Interviewer: An arginine on a loop, beside a patch of hydrophobic side chains, marks this site on an acyl-CoA thioester hydrolase from Kurthia.

The target: MLPAYIEDVQTWLADFYYFEDIKVRFCETDLFGHMNNTVPFIYFEQVRTAYMENSGLMAQELEPGVFGVPVMANLHCDYVQQAYYNDVLKVGVKIARIGRSSIDMHYVALKGQEIIFTGTSTVVQMNKNTGKSIAFNNEQLESLTGTVK

The starting minibinder, 92 residues long: GEAARLERYFNWASDDAEALLKKKRENGGEVTEEDQEDLEQAIHLQAFLIKKLSKLDQAAYNRSVEKLAALEEKYGEAAEIFARRWEEVLNQ

Predicted complex (target, then binder):
């Protein structure tokens, strides 16, 4: 059963172009050898952070006196199959939507051709001092729409 | 590839703008300040992406321009906003 954010799995998967290979560690499994249900969020953070660093969307001064910070508004995981110690997962991240001050990101973890889990997150650019959202400027839009280096 | 991805962003921005324009029309020409800012930025993103697509993929550019033209024909405010944002995009 596919989550609502995946209308067609083949089209949705074809959009992913940034992946990292992550080997499931022993400390990430439970007594039954299954990956703990919190572990996918750690993998999402790893690939999201690398993606954002390569895309120039880290905390930064946008204009004199205006400092933008990325804030997670939500993070979600759908568990499809079990993962086990020593599995090597290809964990991908993509921008699914660009809003005024936010991006929606989608995630997938693959073992071979099989989907193991998927996820979503929303990242909002916030003014560090006021707590209000800040629209992406043109330099940021260039980074968001560019390819990962 | 890159052009297909950028065209998808354009299509979502276009859909966002249309939803806000429809909401505004249904509310007698009024929306919140936040909704108006979202509308302005959605069309700004469209302008930004049309410029990028013009350098990357003529077919994707043409489809995006056609979609924008249809939006502008349906909602005159879209044309007004696009004209302003296009000037901003070109002056970079």
């Amino acid at each position: 059963m596919l989550p609502a954010y995946i209308e067609d799995v083949q089209t949705w998967l074809a959009d992913f172009y940034y992946f990292e290979d992550i080997k499931v560690r022993f400390c990430e499994t439970d007594l039954f050898g299954h990956m703990n249900n919190t572990v996918p969020f750690i993998y999402f953070e790893q690939v999201r952070t690398a993606y954002m660093e390569n895309s120039g969307l880290m905390a930064q001064e946008l204009e004199p006196g205006v400092f933008g910070v990325p804030v997670m508004a939500n993070l979600h995981c759908d568990y499809v199959q079990q993962a086990y110690y020593n599995d090597v997962l290809k964990v991908g991240v993509k921008i699914a939507r660009i809003g005024r001050s936010s991006i929606d990101m989608h995630y997938v973890a693959l073992k071979g051709q099989e989907i193991i889990f998927t996820g979503t997150s929303t990242v909002v650019q916030m003014n560090k001092n006021t707590g209000k959202s800040i629209a992406f400027n043109n330099e940021q839009l260039e980074s968001l729409t560019g390819t990962v280096k | 590839g890159e052009a297909a991805r950028l065209e998808r962003y354009f299509n979502w921005a276009s859909d966002d703008a249309e939803a806000l324009l429809k909401k505004k029309r249904e509310n007698g020409g009024e929306v919140t300040e936040e909704d108006q800012e979202d509308l302005e930025q959605a069309i700004h993103l469209q302008a930004f992406l049309i410029k990028k697509l013009s350098k990357l993929d003529q077919a994707a550019y043409n489809r995006s321009v056609e979609k924008l033209a249809a939006l502008e024909e349906k909602y005159g405010e879209a044309a007004e906003i696009f004209a302003r944002r296009w000037e901003e995009v070109l002056n970079q």

How do they meet?

Designer: Binder helix 1 lies against the target's strand around I95 to I98, while helix 2 reaches that arginine, R100, and the target helix carrying L141, E142 and T145. All structures and binding effects here come from computation, not measurement. Each mutant is compared with the template, the best design so far.

Interviewer: Would the binder lose grip with F48Y+L49V?

Designer: Yes, its predicted grip loosens. On helix 2, Y48 keeps the phenylalanine's contacts with target L141 and E142 but loses T145, which position 49 only grazes either way. Binder Y9 also loses its hydrogen bond to the target's I95 backbone.

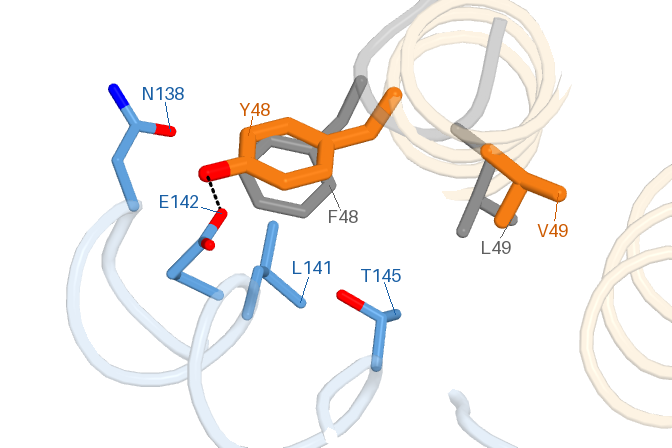
F48Y+L49V near target L141, E142 and T145, with old side chains gray, new ones orange and target residues blue. Here and below, any dashes link polar atoms that lie close in one sampled model; the text goes by what most predictions agree on, which may be fewer bonds.

Interviewer: In short, what is the expected effect of E37G+F48Y?

Designer: It is expected to diminish binding. Position 37 hardly meets target R100 before or after. Y48 gains a hydrogen bond to the target's N138 backbone but again leaves T145. Tyrosine may fit poorly here, though neither mutant isolates it.

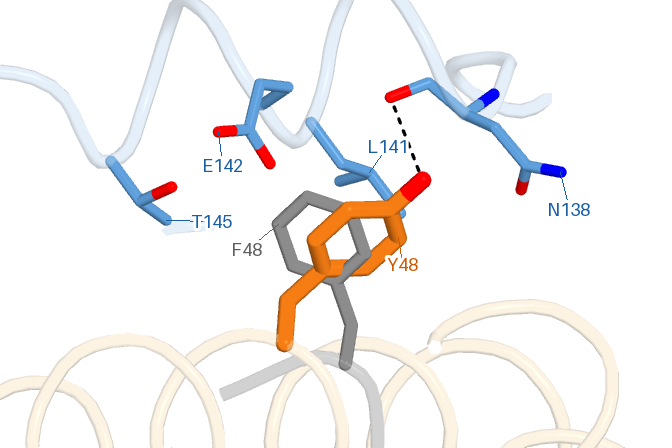
F48Y beside target N138, L141, E142 and T145.

Interviewer: Q41F+F48L: keep or toss?

Designer: Keep; predicted binding improves greatly, making this the template. On helix 2, Q41 touched target R100 and hydrogen-bonded to the F136 backbone. F41 instead lies across I98, G99, R100 and L141, plausibly burying hydrophobic surface. L48 retains target L141 and T145, and binder L49 now settles against T145.

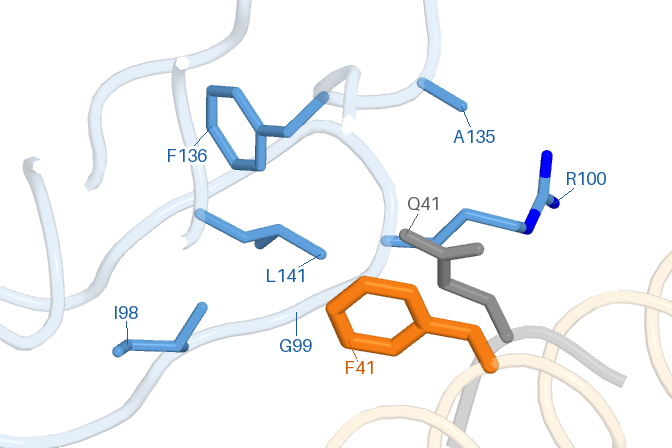
Q41F among target I98, G99, R100 and L141.

Interviewer: Does F41I hurt binding?

Designer: Yes, severely, in the prediction. Isoleucine keeps only target R100, losing I98, G99 and L141. Hydrophobicity alone seems insufficient without the ring's reach.

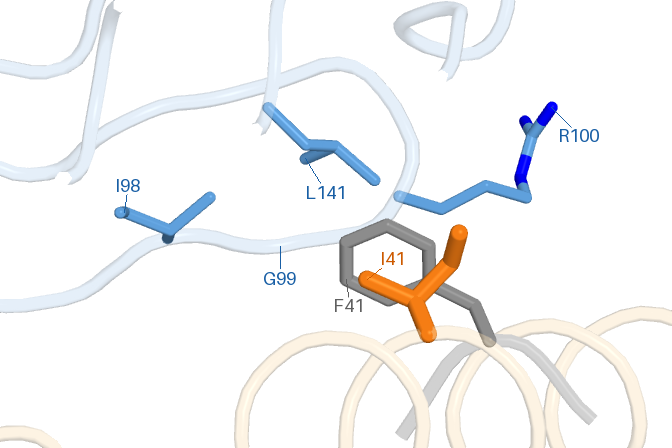
F41I with target I98, G99, R100 and L141.

Interviewer: Gain, loss or no change from R8H?

Designer: A predicted gain, and H8 joins the template. On helix 1, arginine formed a salt bridge with target D15, which histidine scarcely reaches. These contacts don't explain the improvement.

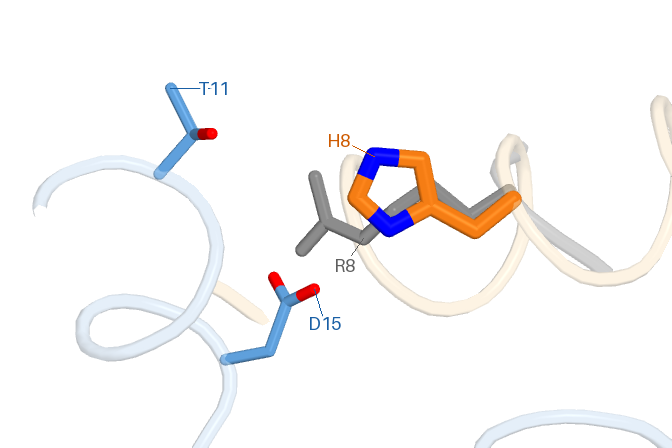
R8H near target T11 and D15.

Interviewer: Would W12D+F41Y loosen the grip?

Designer: Yes, the modelled grip loosens greatly. On helix 1, W12 rested against target R97, which the small aspartate only brushes. Y41 touches target R100 and A135 but leaves I98, G99 and L141, perhaps because its hydroxyl is costly to bury. Either swap could be responsible.

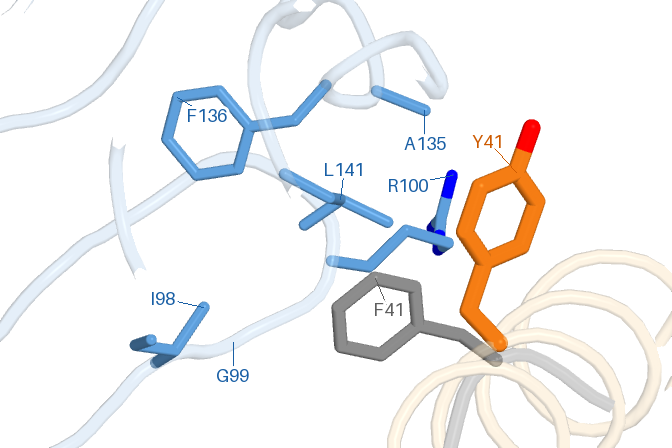
F41Y near target I98, R100, A135 and L141.

Interviewer: What should I expect from R5Y+W12D?

Designer: Much weaker predicted binding. On helix 1, Y5 still touches target Y17 but trades arginine's hydrogen bond with T147 for one to the D15 backbone. D12 again gives up the packing against target R97, making it a suspect, though never a swap on its own.

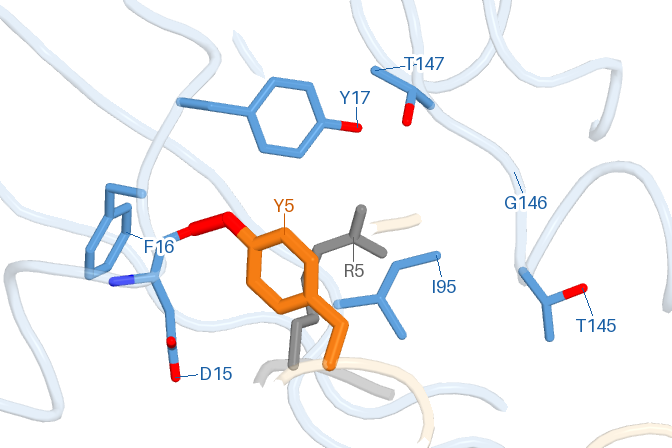
R5Y beside target D15, Y17 and T147.

Interviewer: Keep or toss G1D?

Designer: Toss; computed binding worsens. The binder's first residue only skims target A14 in either form. Elsewhere, binder R5 loses its bond to target T147, and binder Q92 leaves target N138, so the effect may be indirect.

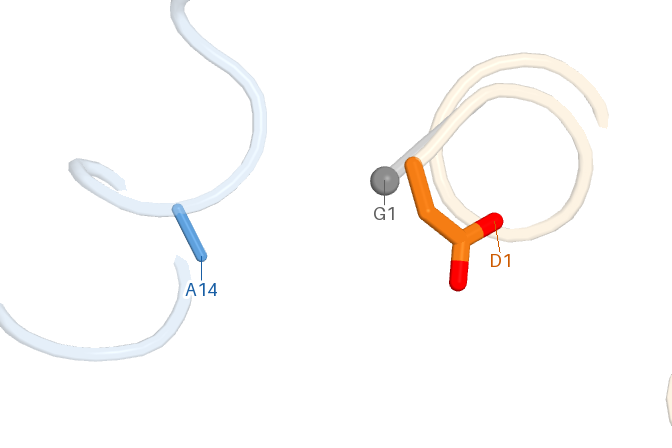
G1D near target A14.

Interviewer: Does K52A hurt?

Designer: Yes, predicted binding falls sharply. This helix 2 lysine formed a salt bridge with target E142 and both touched and hydrogen-bonded to T145. Alanine just rests against T147, and the missing polar contacts probably account for the loss.

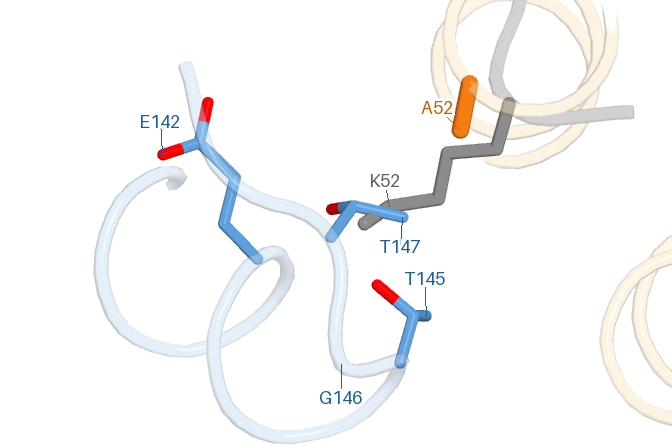
K52A with target E142, T145 and T147.

Interviewer: Gain, loss or no change from D16S+E37R?

Designer: Essentially no predicted change, so the template stays. S16 drops helix 1's salt bridge to target R97, and R37 turns a bridge with target R100 into a meeting of like charges. Binder E34 picks up R100 instead, which may compensate.

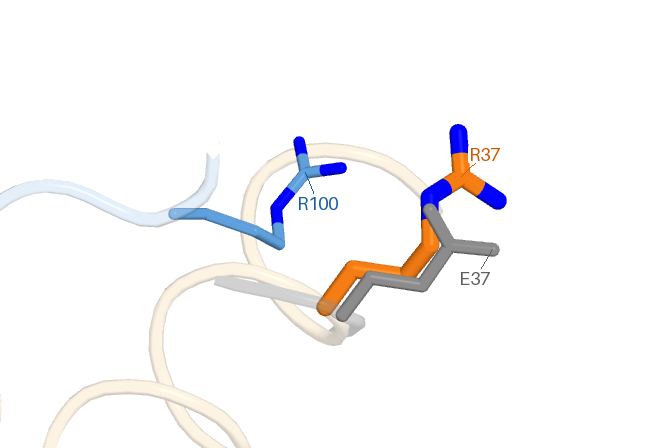
E37R beside target R100.

Interviewer: Would a W12N+L45M mutant lose grip?

Designer: No, its predicted grip tightens, and it becomes the template. N12 exchanges tryptophan's packing against target R97 for a hydrogen bond to the A96 backbone. On helix 2, the longer, flexible M45 keeps leucine's contact with target I98 and adds L141. Either or both could help.

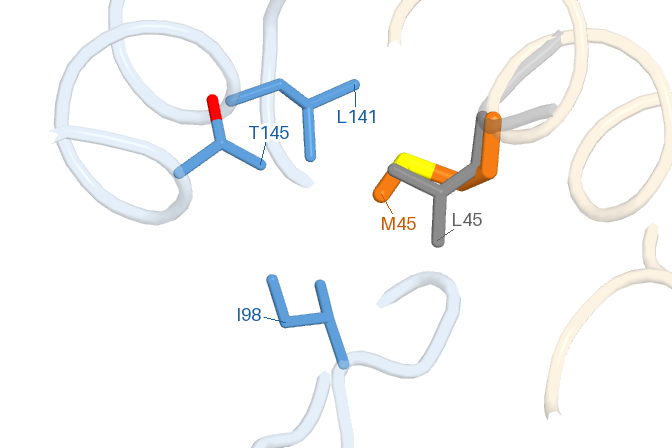
L45M near target I98, L141 and T145.

Interviewer: Briefly, what is E2D+F41M expected to do?

Designer: It is expected to weaken binding. M41 holds target R100 and L141 but loses I98 and G99. On helix 1, D2 closes in on target T147 and bonds to the V148 backbone, apparently too little to make up for the ring. Binder R5 also loses its T147 bond.

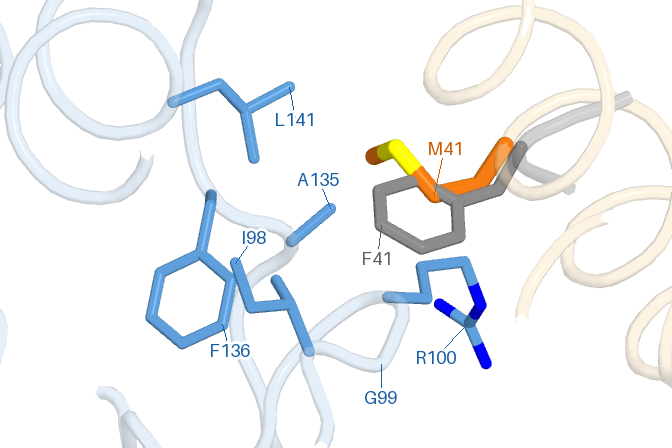
F41M among target I98, G99, R100 and L141.

Interviewer: D38E+F41R: keep or toss?

Designer: Toss; modelled binding is far worse. On helix 2, E38 touches target R100 without aspartate's salt bridge. R41 abandons the ring's packing, and its positive charge probably suits neither the hydrophobic patch nor target R100.

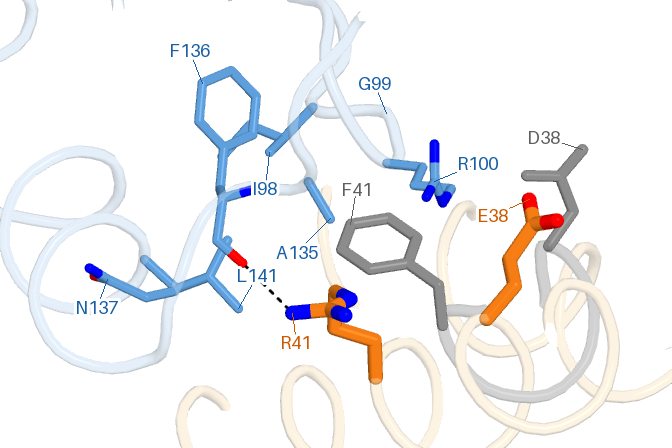
D38E+F41R near target I98, R100, F136 and L141.

Interviewer: Does R5Q hurt binding?

Designer: Yes, it is predicted to. Arginine lay against target Y17 and hydrogen-bonded to T147 and the G146 backbone. Glutamine makes only glancing contacts, seemingly too short to span them.

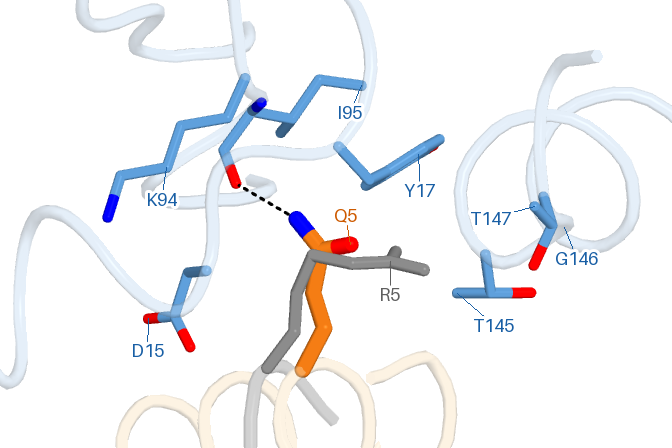
R5Q near target Y17, G146 and T147.

Interviewer: Gain, loss or no change from F41Q?

Designer: A large predicted loss. Glutamine touches target R100 and bonds to its backbone, but lets go of I98, G99 and L141. This lone reversal supports F41 as a major part of the earlier Q41F+F48L gain.

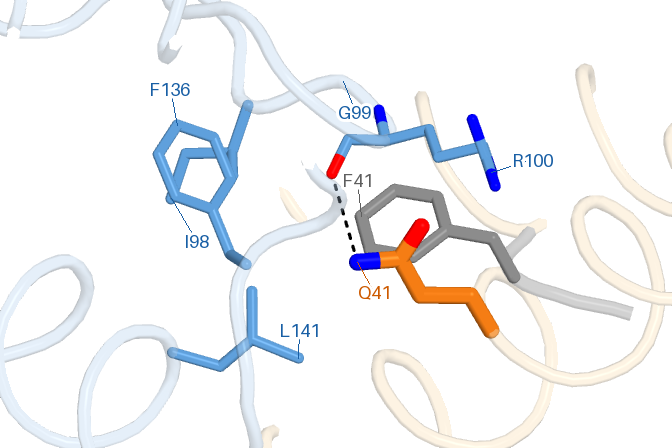
F41Q with target I98, G99, R100 and L141.

Interviewer: Which design comes out best overall?

Designer: The template carrying R8H+W12N+Q41F+L45M+F48L, predicted to bind far better than the start. Its interface is modelled with confidence, and there H8 joins N12 in bonding to the target's A96 backbone.

Its sequence: GEAARLEHYFNNASDDAEALLKKKRENGGEVTEEDQEDLEFAIHMQALLIKKLSKLDQAAYNRSVEKLAALEEKYGEAAEIFARRWEEVLNQ

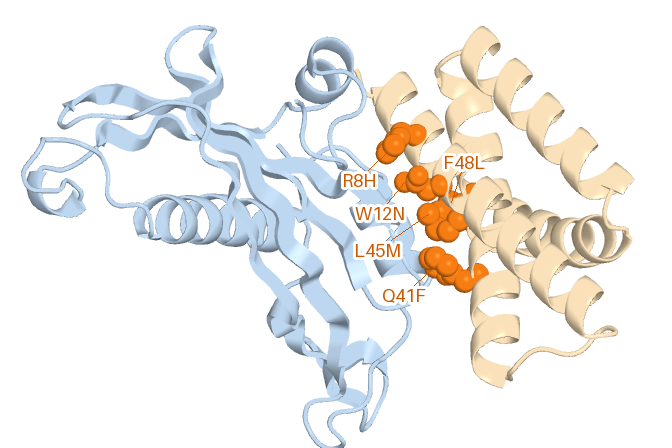
The final complex, with the target pale blue, the binder pale orange and side chains that differ from the start as orange spheres.

Interviewer: What does this target want from a binder?

Designer: On helix 2, the predictions most clearly favor phenylalanine at 41, covering target I98, G99, R100 and L141, and lysine at 52, pairing with target E142 and T145. Methionine at 45 and leucine at 48 extend the hydrophobic face, and aspartate at 38 bridges to target R100, though their support comes from paired swaps.

On helix 1, they favor a long arginine at 5, with histidine at 8 and possibly asparagine at 12 offering hydrogen bonds to the target strand alongside binder Y9.

They argue against aliphatic or polar replacements at 41, alanine at 52, glutamine at 5 and aspartate at 1 and, less certainly, against aspartate at 12 and tyrosine at 41 or 48.